Q: How does a small protein grip a long helical surface where exposed aromatic and aliphatic side chains sit among acids and bases? That is the problem posed by RNA polymerase subunit sigma-70, here perhaps a single domain of it.

The target sequence is: MSKLSQEEVQSLRSRIDRGEPELIASLTREQFFALLSHDYDTSFAAGKASAQKEILCMLAADGMPPEKIALLLRMEAETVREIMAAKRSHIEKCKKRLEQAVKP

The starting minibinder, 90 residues long, is: MSKEEKLAIESAELYKFAKEIYELVDELEEMFDRLPNPFEDPEAVRKAKRLGEVLEERKKLFNKVEKELAEVEDIDKVLKVYLKLYKEVN

Structure prediction before any mutation:
Amino acid sequence: MSKLSQEEVQSLRSRIDRGEPELIASLTREQFFALLSHDYDTSFAAGKASAQKEILCMLAADGMPPEKIALLLRMEAETVREIMAAKRSHIEKCKKRLEQAVKP
Amino acid sequence: MSKEEKLAIESAELYKFAKEIYELVDELEEMFDRLPNPFEDPEAVRKAKRLGEVLEERKKLFNKVEKELAEVEDIDKVLKVYLKLYKEVN
Repeated sequence: MSKLSQEEVQSLRSRIDRGEPELIASLTREQFFALLSHDYDTSFAAGKASAQKEILCMLAADGMPPEKIALLLRMEAETVREIMAAKRSHIEKCKKRLEQAVKP
Repeated sequence: MSKEEKLAIESAELYKFAKEIYELVDELEEMFDRLPNPFEDPEAVRKAKRLGEVLEERKKLFNKVEKELAEVEDIDKVLKVYLKLYKEVN
């Protein structure tokens, strides 16, 4: 079994983290690299997604139109609109927090 | 130190970078939920900058580890040392 699917790597990561760290010593070279690559890729995706979504949501909550957000973040306006629609509830929470902070 | 030990240390550093990224993401998300204007908050800006730095810095290390891992003779030694380091991190 020289190559793992994404599901197999996720299971291996979970098993190691939840109490089977000794599995590390039994990995093949390919399995070890798959684990490192998984950690590398998933942390990158999380970091990028978090930064984009949080900044976008705060700009939208401040009333910035999606076209202007797209220019500032160097995104497509349609992508901005899709995220704003998907995160409507979060944007409303951000708007309420901003209003509360200005009005002590 | 041996090639195997060096590779294990470098691999553990990659793991530590991944953990740092997840921690920064969690912290930034909490700050963005709590703060009235996170874009002007010095701590939020500092953490966002650190996140970008880690994402960029680890690229060179990942490429180095990939190359060394393909060439190393004694993978079992690498894994034994890495396991020890993993336990120290966790």

A: It has to cover the greasy patches while leaving charged groups with partners or access to water. Every structure and effect on binding discussed here is computed, not measured. Each mutant is built on the incumbent, the best design so far, and its change is carried forward only if it comes out ahead.

Q: What does V72W do, in the loop before the binder's third helix?

A: The modelled interaction gets far weaker. The backbone of V72 hydrogen-bonds to target R29, and with tryptophan there the binder cannot be placed reliably. Tryptophan has the same backbone groups, so its bulk may be disturbing the loop.

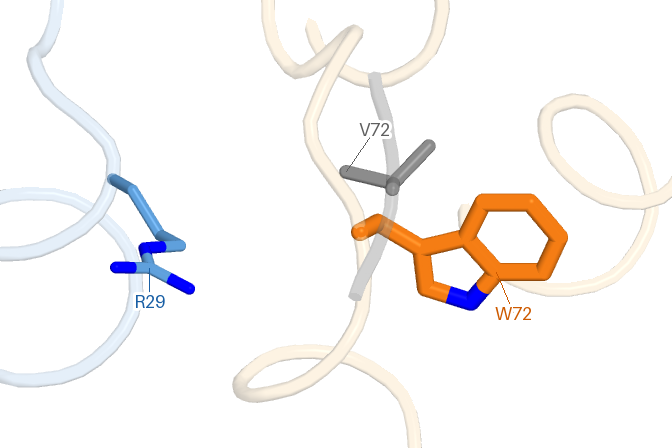
V72W beside target R29, with the old side chain gray, the new one orange and the target's residues blue. Dashes in these pictures mark polar contacts in a single prediction; the text follows the consensus of the predictions, so the two can differ.

Q: And Y15L, in the first helix?

A: Predicted affinity falls sharply. Y15 only grazes target R13, D17 and D39, yet the leucine mutant has no dependable docking arrangement. Such light contacts do not explain so large a loss.

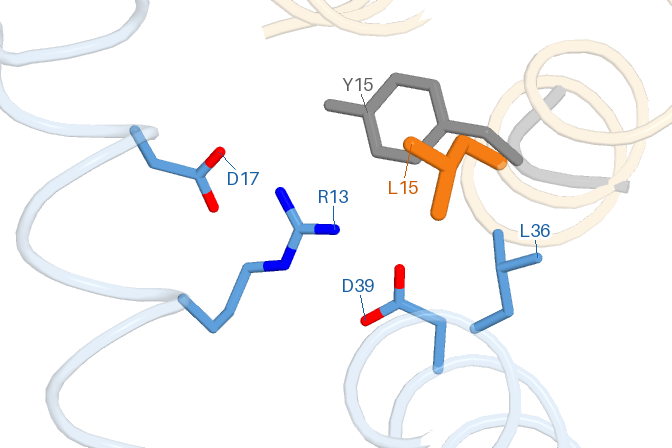
Y15L laid onto the earlier pose, near target R13, D17, L36 and D39.

Q: What about A18D, a turn further along?

A: It comes out about level in the prediction. The alanine rests against target D39. Aspartate gains a hydrogen bond to target S43 but puts a negative charge beside D39, and some contacts elsewhere slip. These effects may cancel.

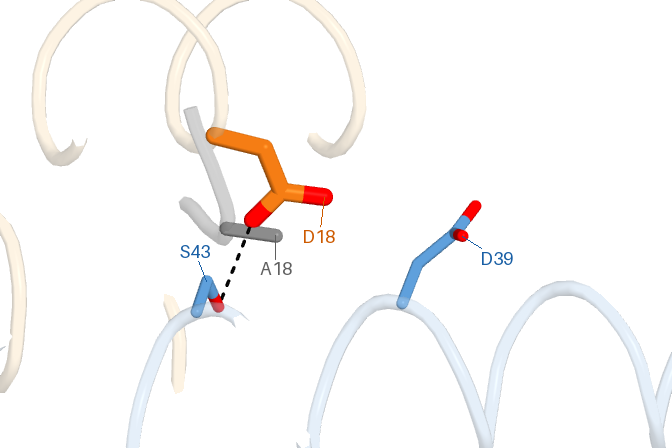
A18D with target D39 and S43.

Q: How does Y86V fare, in the third helix?

A: It comes out far behind in the prediction. The tyrosine covers target I16, P21 and I24 and hydrogen-bonds to D17, whereas the mutant yields no trustworthy complex. Valine probably lacks the reach to fill this patch, and it has no hydroxyl for the acid at its edge.

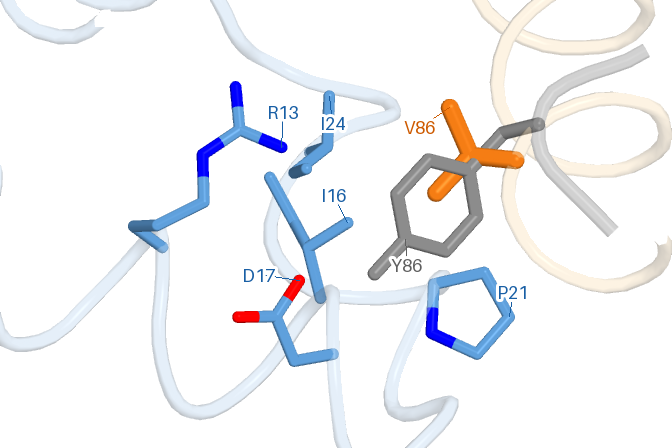
Y86V with target R13, I16, D17, P21 and I24.

Q: And F62E, in the second helix?

A: There is a large fall in predicted affinity. F62 nestles among target F33, S37 and Y40, and with glutamate the binder's position becomes uncertain. Burying a carboxylate against those rings would likely cost it its water without supplying an opposite charge.

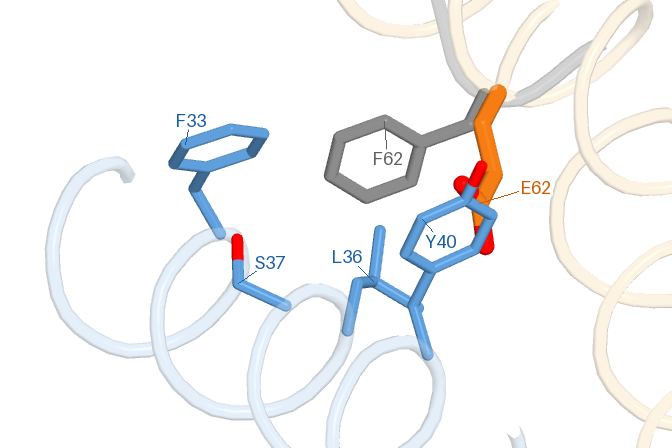
F62E laid onto the earlier pose, with target F33, L36, S37 and Y40.

Q: What happens with R58Q, in the same helix?

A: The modelled interaction gets far stronger, and this mutant becomes the incumbent. Arginine lies against target Y40 and F44 and hydrogen-bonds to S43 and the Y40 backbone. Glutamine keeps the Y40 packing and the S43 bond, while binder L55 gains contact with target G47. A shorter, neutral side chain may suit these aromatic surroundings better, though the contacts alone do not explain the size of the gain.

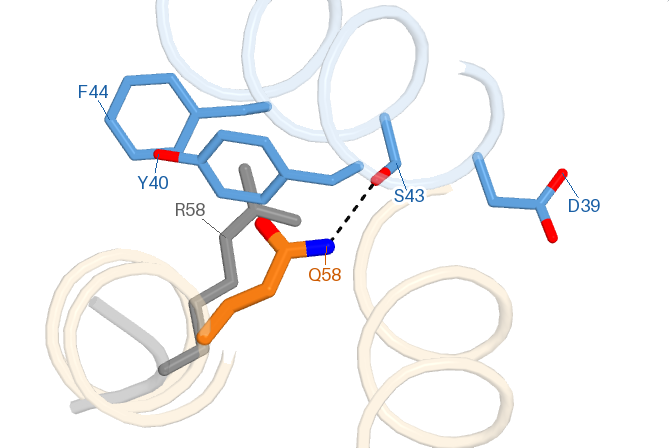
R58Q with target D39, Y40, S43 and F44, the old binder laid onto the new pose.

Q: With Q58 in place, what does A18K do?

A: Predicted affinity hardly moves. Alanine now only brushes target D39 and S43. Lysine reaches both and forms a salt bridge with D39, but it also approaches the positive target R13, which may offset the benefit.

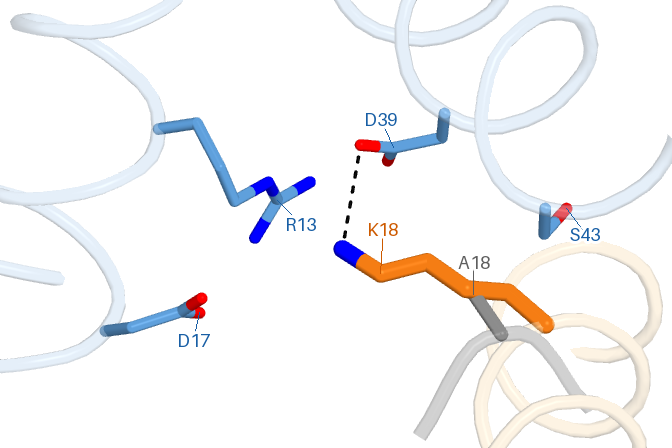
A18K among target R13, D17, D39 and S43.

Q: And N37D, in the loop after the first helix?

A: The prediction is essentially a tie. Asparagine leans on target R97, and aspartate turns that contact into a salt bridge. Competition from water may leave such a pair worth little.

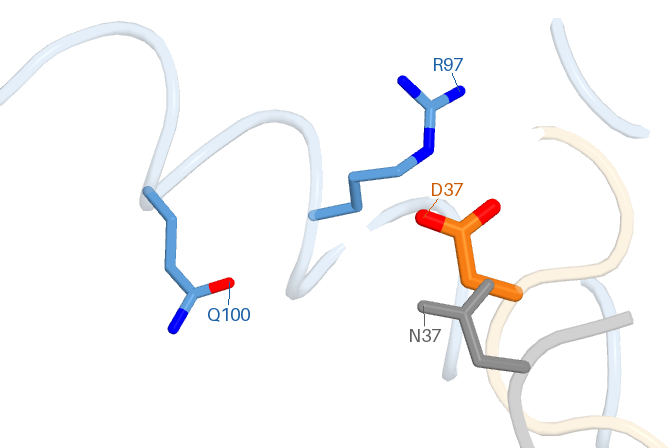
N37D with target R97 and Q100.

Q: What about Y22H, in the first helix?

A: The modelled interaction stays about as strong. Y22 hydrogen-bonds to target T42 and the backbone of T42 and S43, and lies against S43 and A46. Histidine keeps only the S43 packing. Elsewhere, binder F32 and F39 gain contacts, which might compensate.

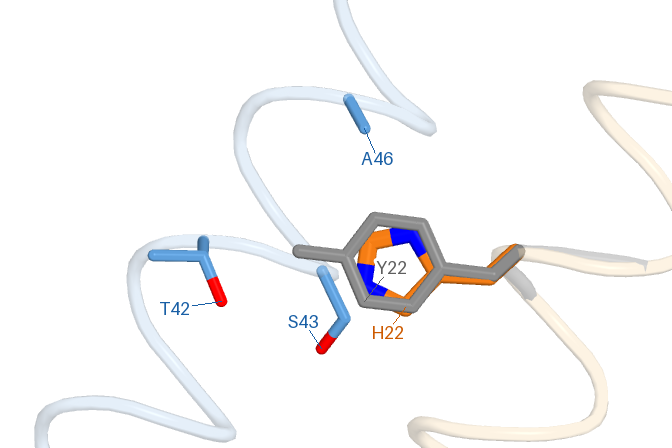
Y22H with target T42, S43 and A46, the old binder laid onto the new pose.

Q: How does A18S compare?

A: It finishes level in the prediction. Serine replaces alanine's glancing contacts with a hydrogen bond to target S43. It brings no charge conflict, so that bond apparently adds little even without one.

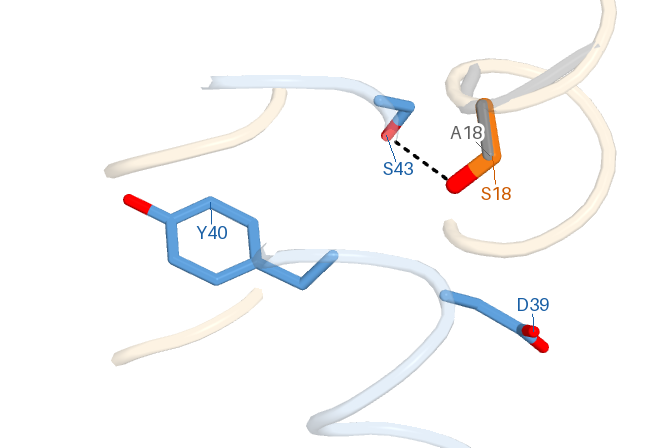
A18S with target D39, Y40 and S43, the old binder laid onto the new pose.

Q: And Y22N?

A: Predicted affinity holds steady. Asparagine still touches target S43 but gives up the tyrosine's hydrogen bonds and its contact with A46. The position does not seem to need a ring.

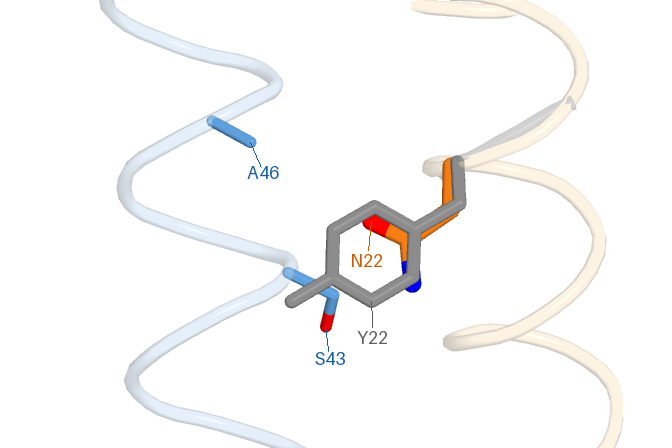
Y22N with target S43 and A46, the old binder laid onto the new pose.

Q: What does F32Y do, near the end of the binder's first helix?

A: It is neither ahead nor behind in the prediction. Either ring sits against target E54 and H90. Tyrosine adds a hydrogen bond to E54, and its backbone bonds to target K93, with no evident reward.

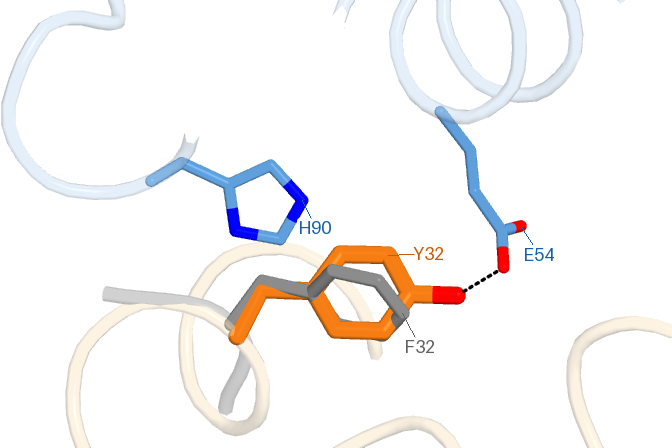
F32Y with target E54 and H90.

Q: And Y22F?

A: The modelled interaction is much the same. Phenylalanine lies along target T42, S43 and A46 without the tyrosine's hydrogen bonds. Together with histidine and asparagine, it suggests that those bonds are dispensable.

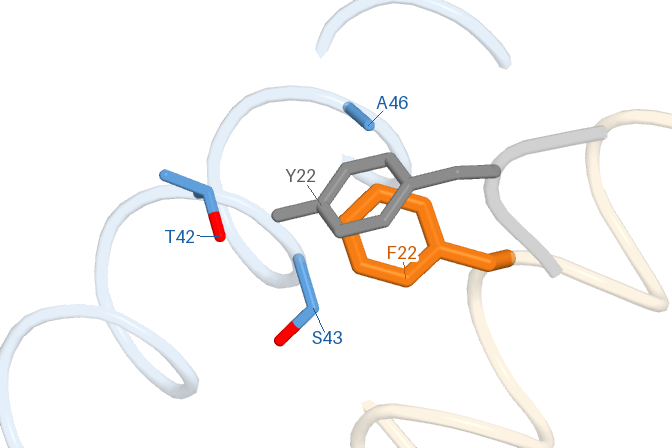
Y22F with target T42, S43 and A46.

Q: What about I75V, in the third helix?

A: Predicted affinity is about unchanged. Valine touches target R29 just as isoleucine does, so the extra carbon appears unnecessary.

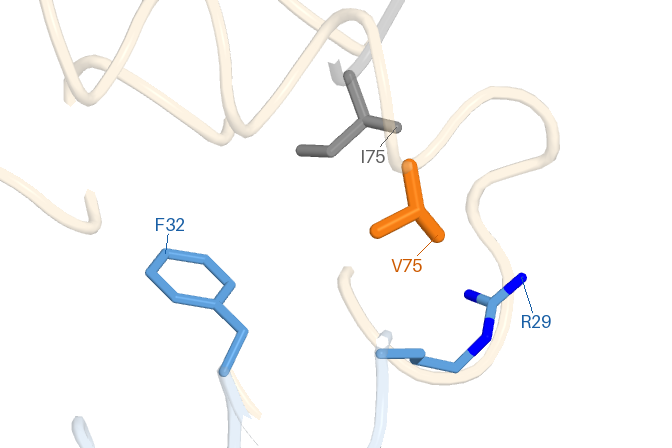
I75V with target R29 and F32.

Q: And K59L, in the second?

A: The prediction puts it alongside the incumbent. Both lysine and leucine merely skim target Y40 and F44. The position is probably too peripheral for a greasy side chain to bury much surface.

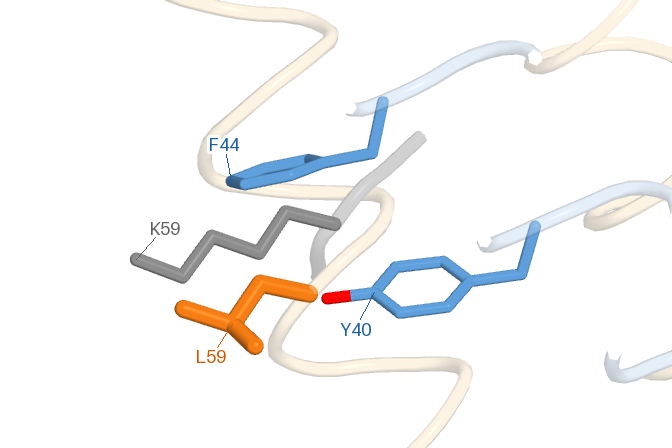
K59L with target Y40 and F44.

Q: Back in the loop, how does N37Q fare?

A: The modelled interaction keeps roughly its strength. The side chain trades target R97 for V102, and binder F39 loses touch with target M58, a rearrangement with no apparent net effect.

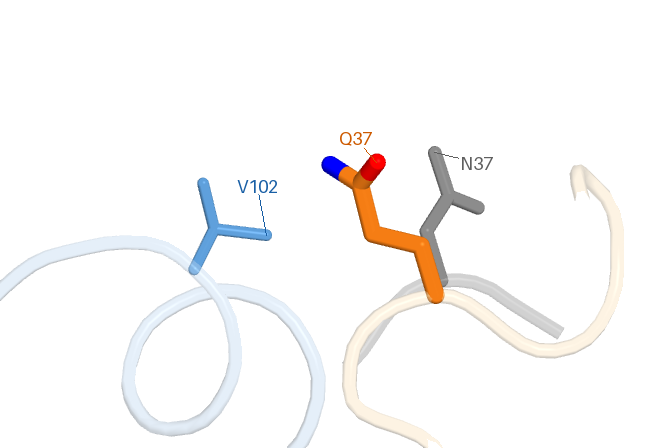
N37Q with target V102, the old binder laid onto the new pose.

Q: And N37M?

A: It draws even in the prediction. Methionine retains the contact with target R97 and extends to L98. Acid, amide and hydrophobe all fare alike here, which suggests that this side chain contributes little.

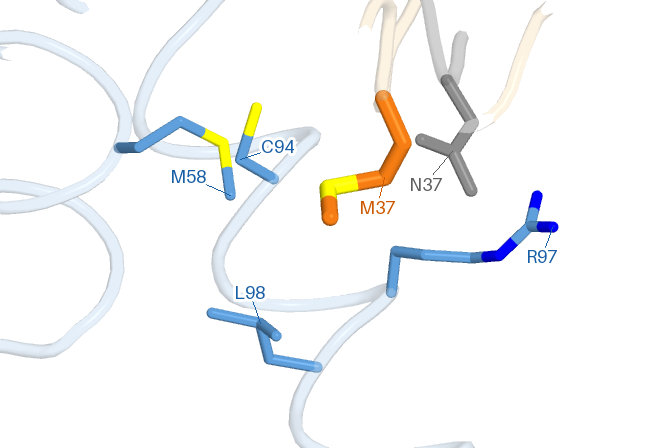
N37M with target M58, C94, R97 and L98, the old binder laid onto the new pose.

Q: What happens with F32R in the binder?

A: Predicted affinity rises, making R58Q/F32R the incumbent. Arginine preserves the ring's contacts with target E54 and H90, adds a salt bridge to E54 and bonds through its backbone to K93. Binder E29 also pairs with target K87, while binder D33 and P38 engage target K93. Tyrosine bonds to E54 and K93 without benefit, so the positive charge is a plausible cause, perhaps helped by those neighboring adjustments.

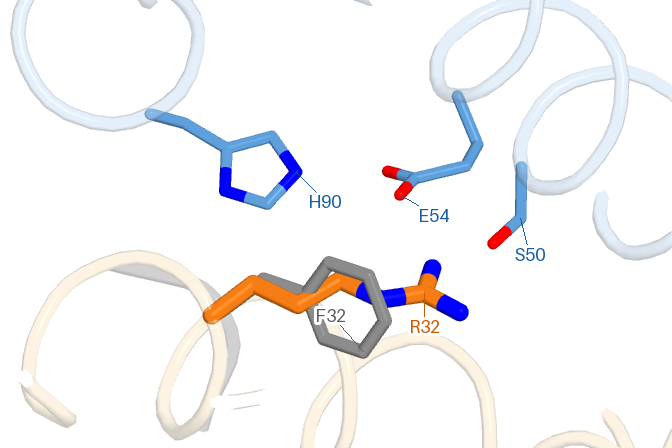
F32R with target S50, E54 and H90.

Q: And F39W, in the nearby loop?

A: The modelled interaction is about equally strong. F39 touches target M58, K93, C94 and R97. Tryptophan exchanges M58 for H90 and hydrogen-bonds to target E54, while binder P38 loses target K93. The gains and losses seem to balance.

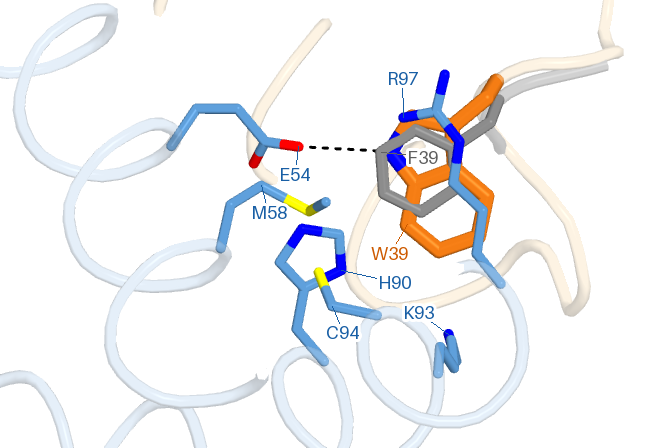
F39W with target E54, M58, H90, K93, C94 and R97.

Q: Which design is best overall?

A: R58Q/F32R, which comes out far ahead of the start in the prediction and has a confidently modelled interface.

Its sequence is: MSKEEKLAIESAELYKFAKEIYELVDELEEMRDRLPNPFEDPEAVRKAKRLGEVLEEQKKLFNKVEKELAEVEDIDKVLKVYLKLYKEVN

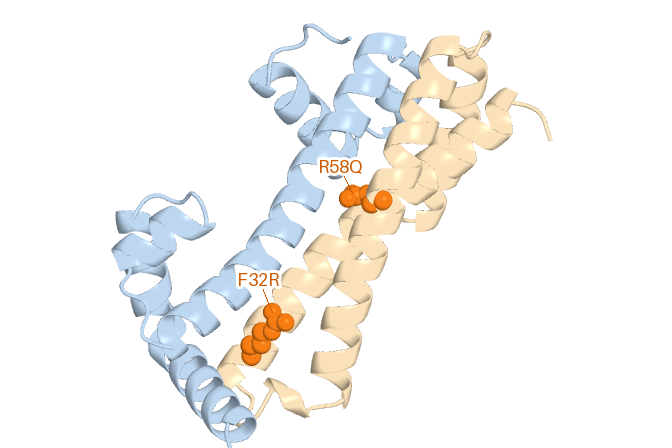
The whole final complex, with the target pale blue, the binder pale orange and the R58Q/F32R side chains as orange spheres.

Q: So what does this target want from a binder?

A: The predictions favor aromatic side chains on its hydrophobic patches: binder F62 against target F33 and Y40, and binder Y86 over target I16, P21 and I24, with a hydrogen bond to D17. Binder L69, L79, Y82 and L83 extend that modelled surface, though no mutant tests them. The predictions also favor neutral glutamine over arginine at binder position 58, beside target Y40 and S43, and arginine at binder position 32, facing target E54.

Binder positions 18, 22, 37, 39, 59 and 75 tolerate the changes tried, and an extra hydrogen bond or salt bridge there brings no clear predicted gain. The changes to avoid, by these predictions, are an acid at binder position 62, a small side chain such as valine at 86, a bulky ring in place of V72, and leucine in place of Y15, however lightly that tyrosine seems to touch the target.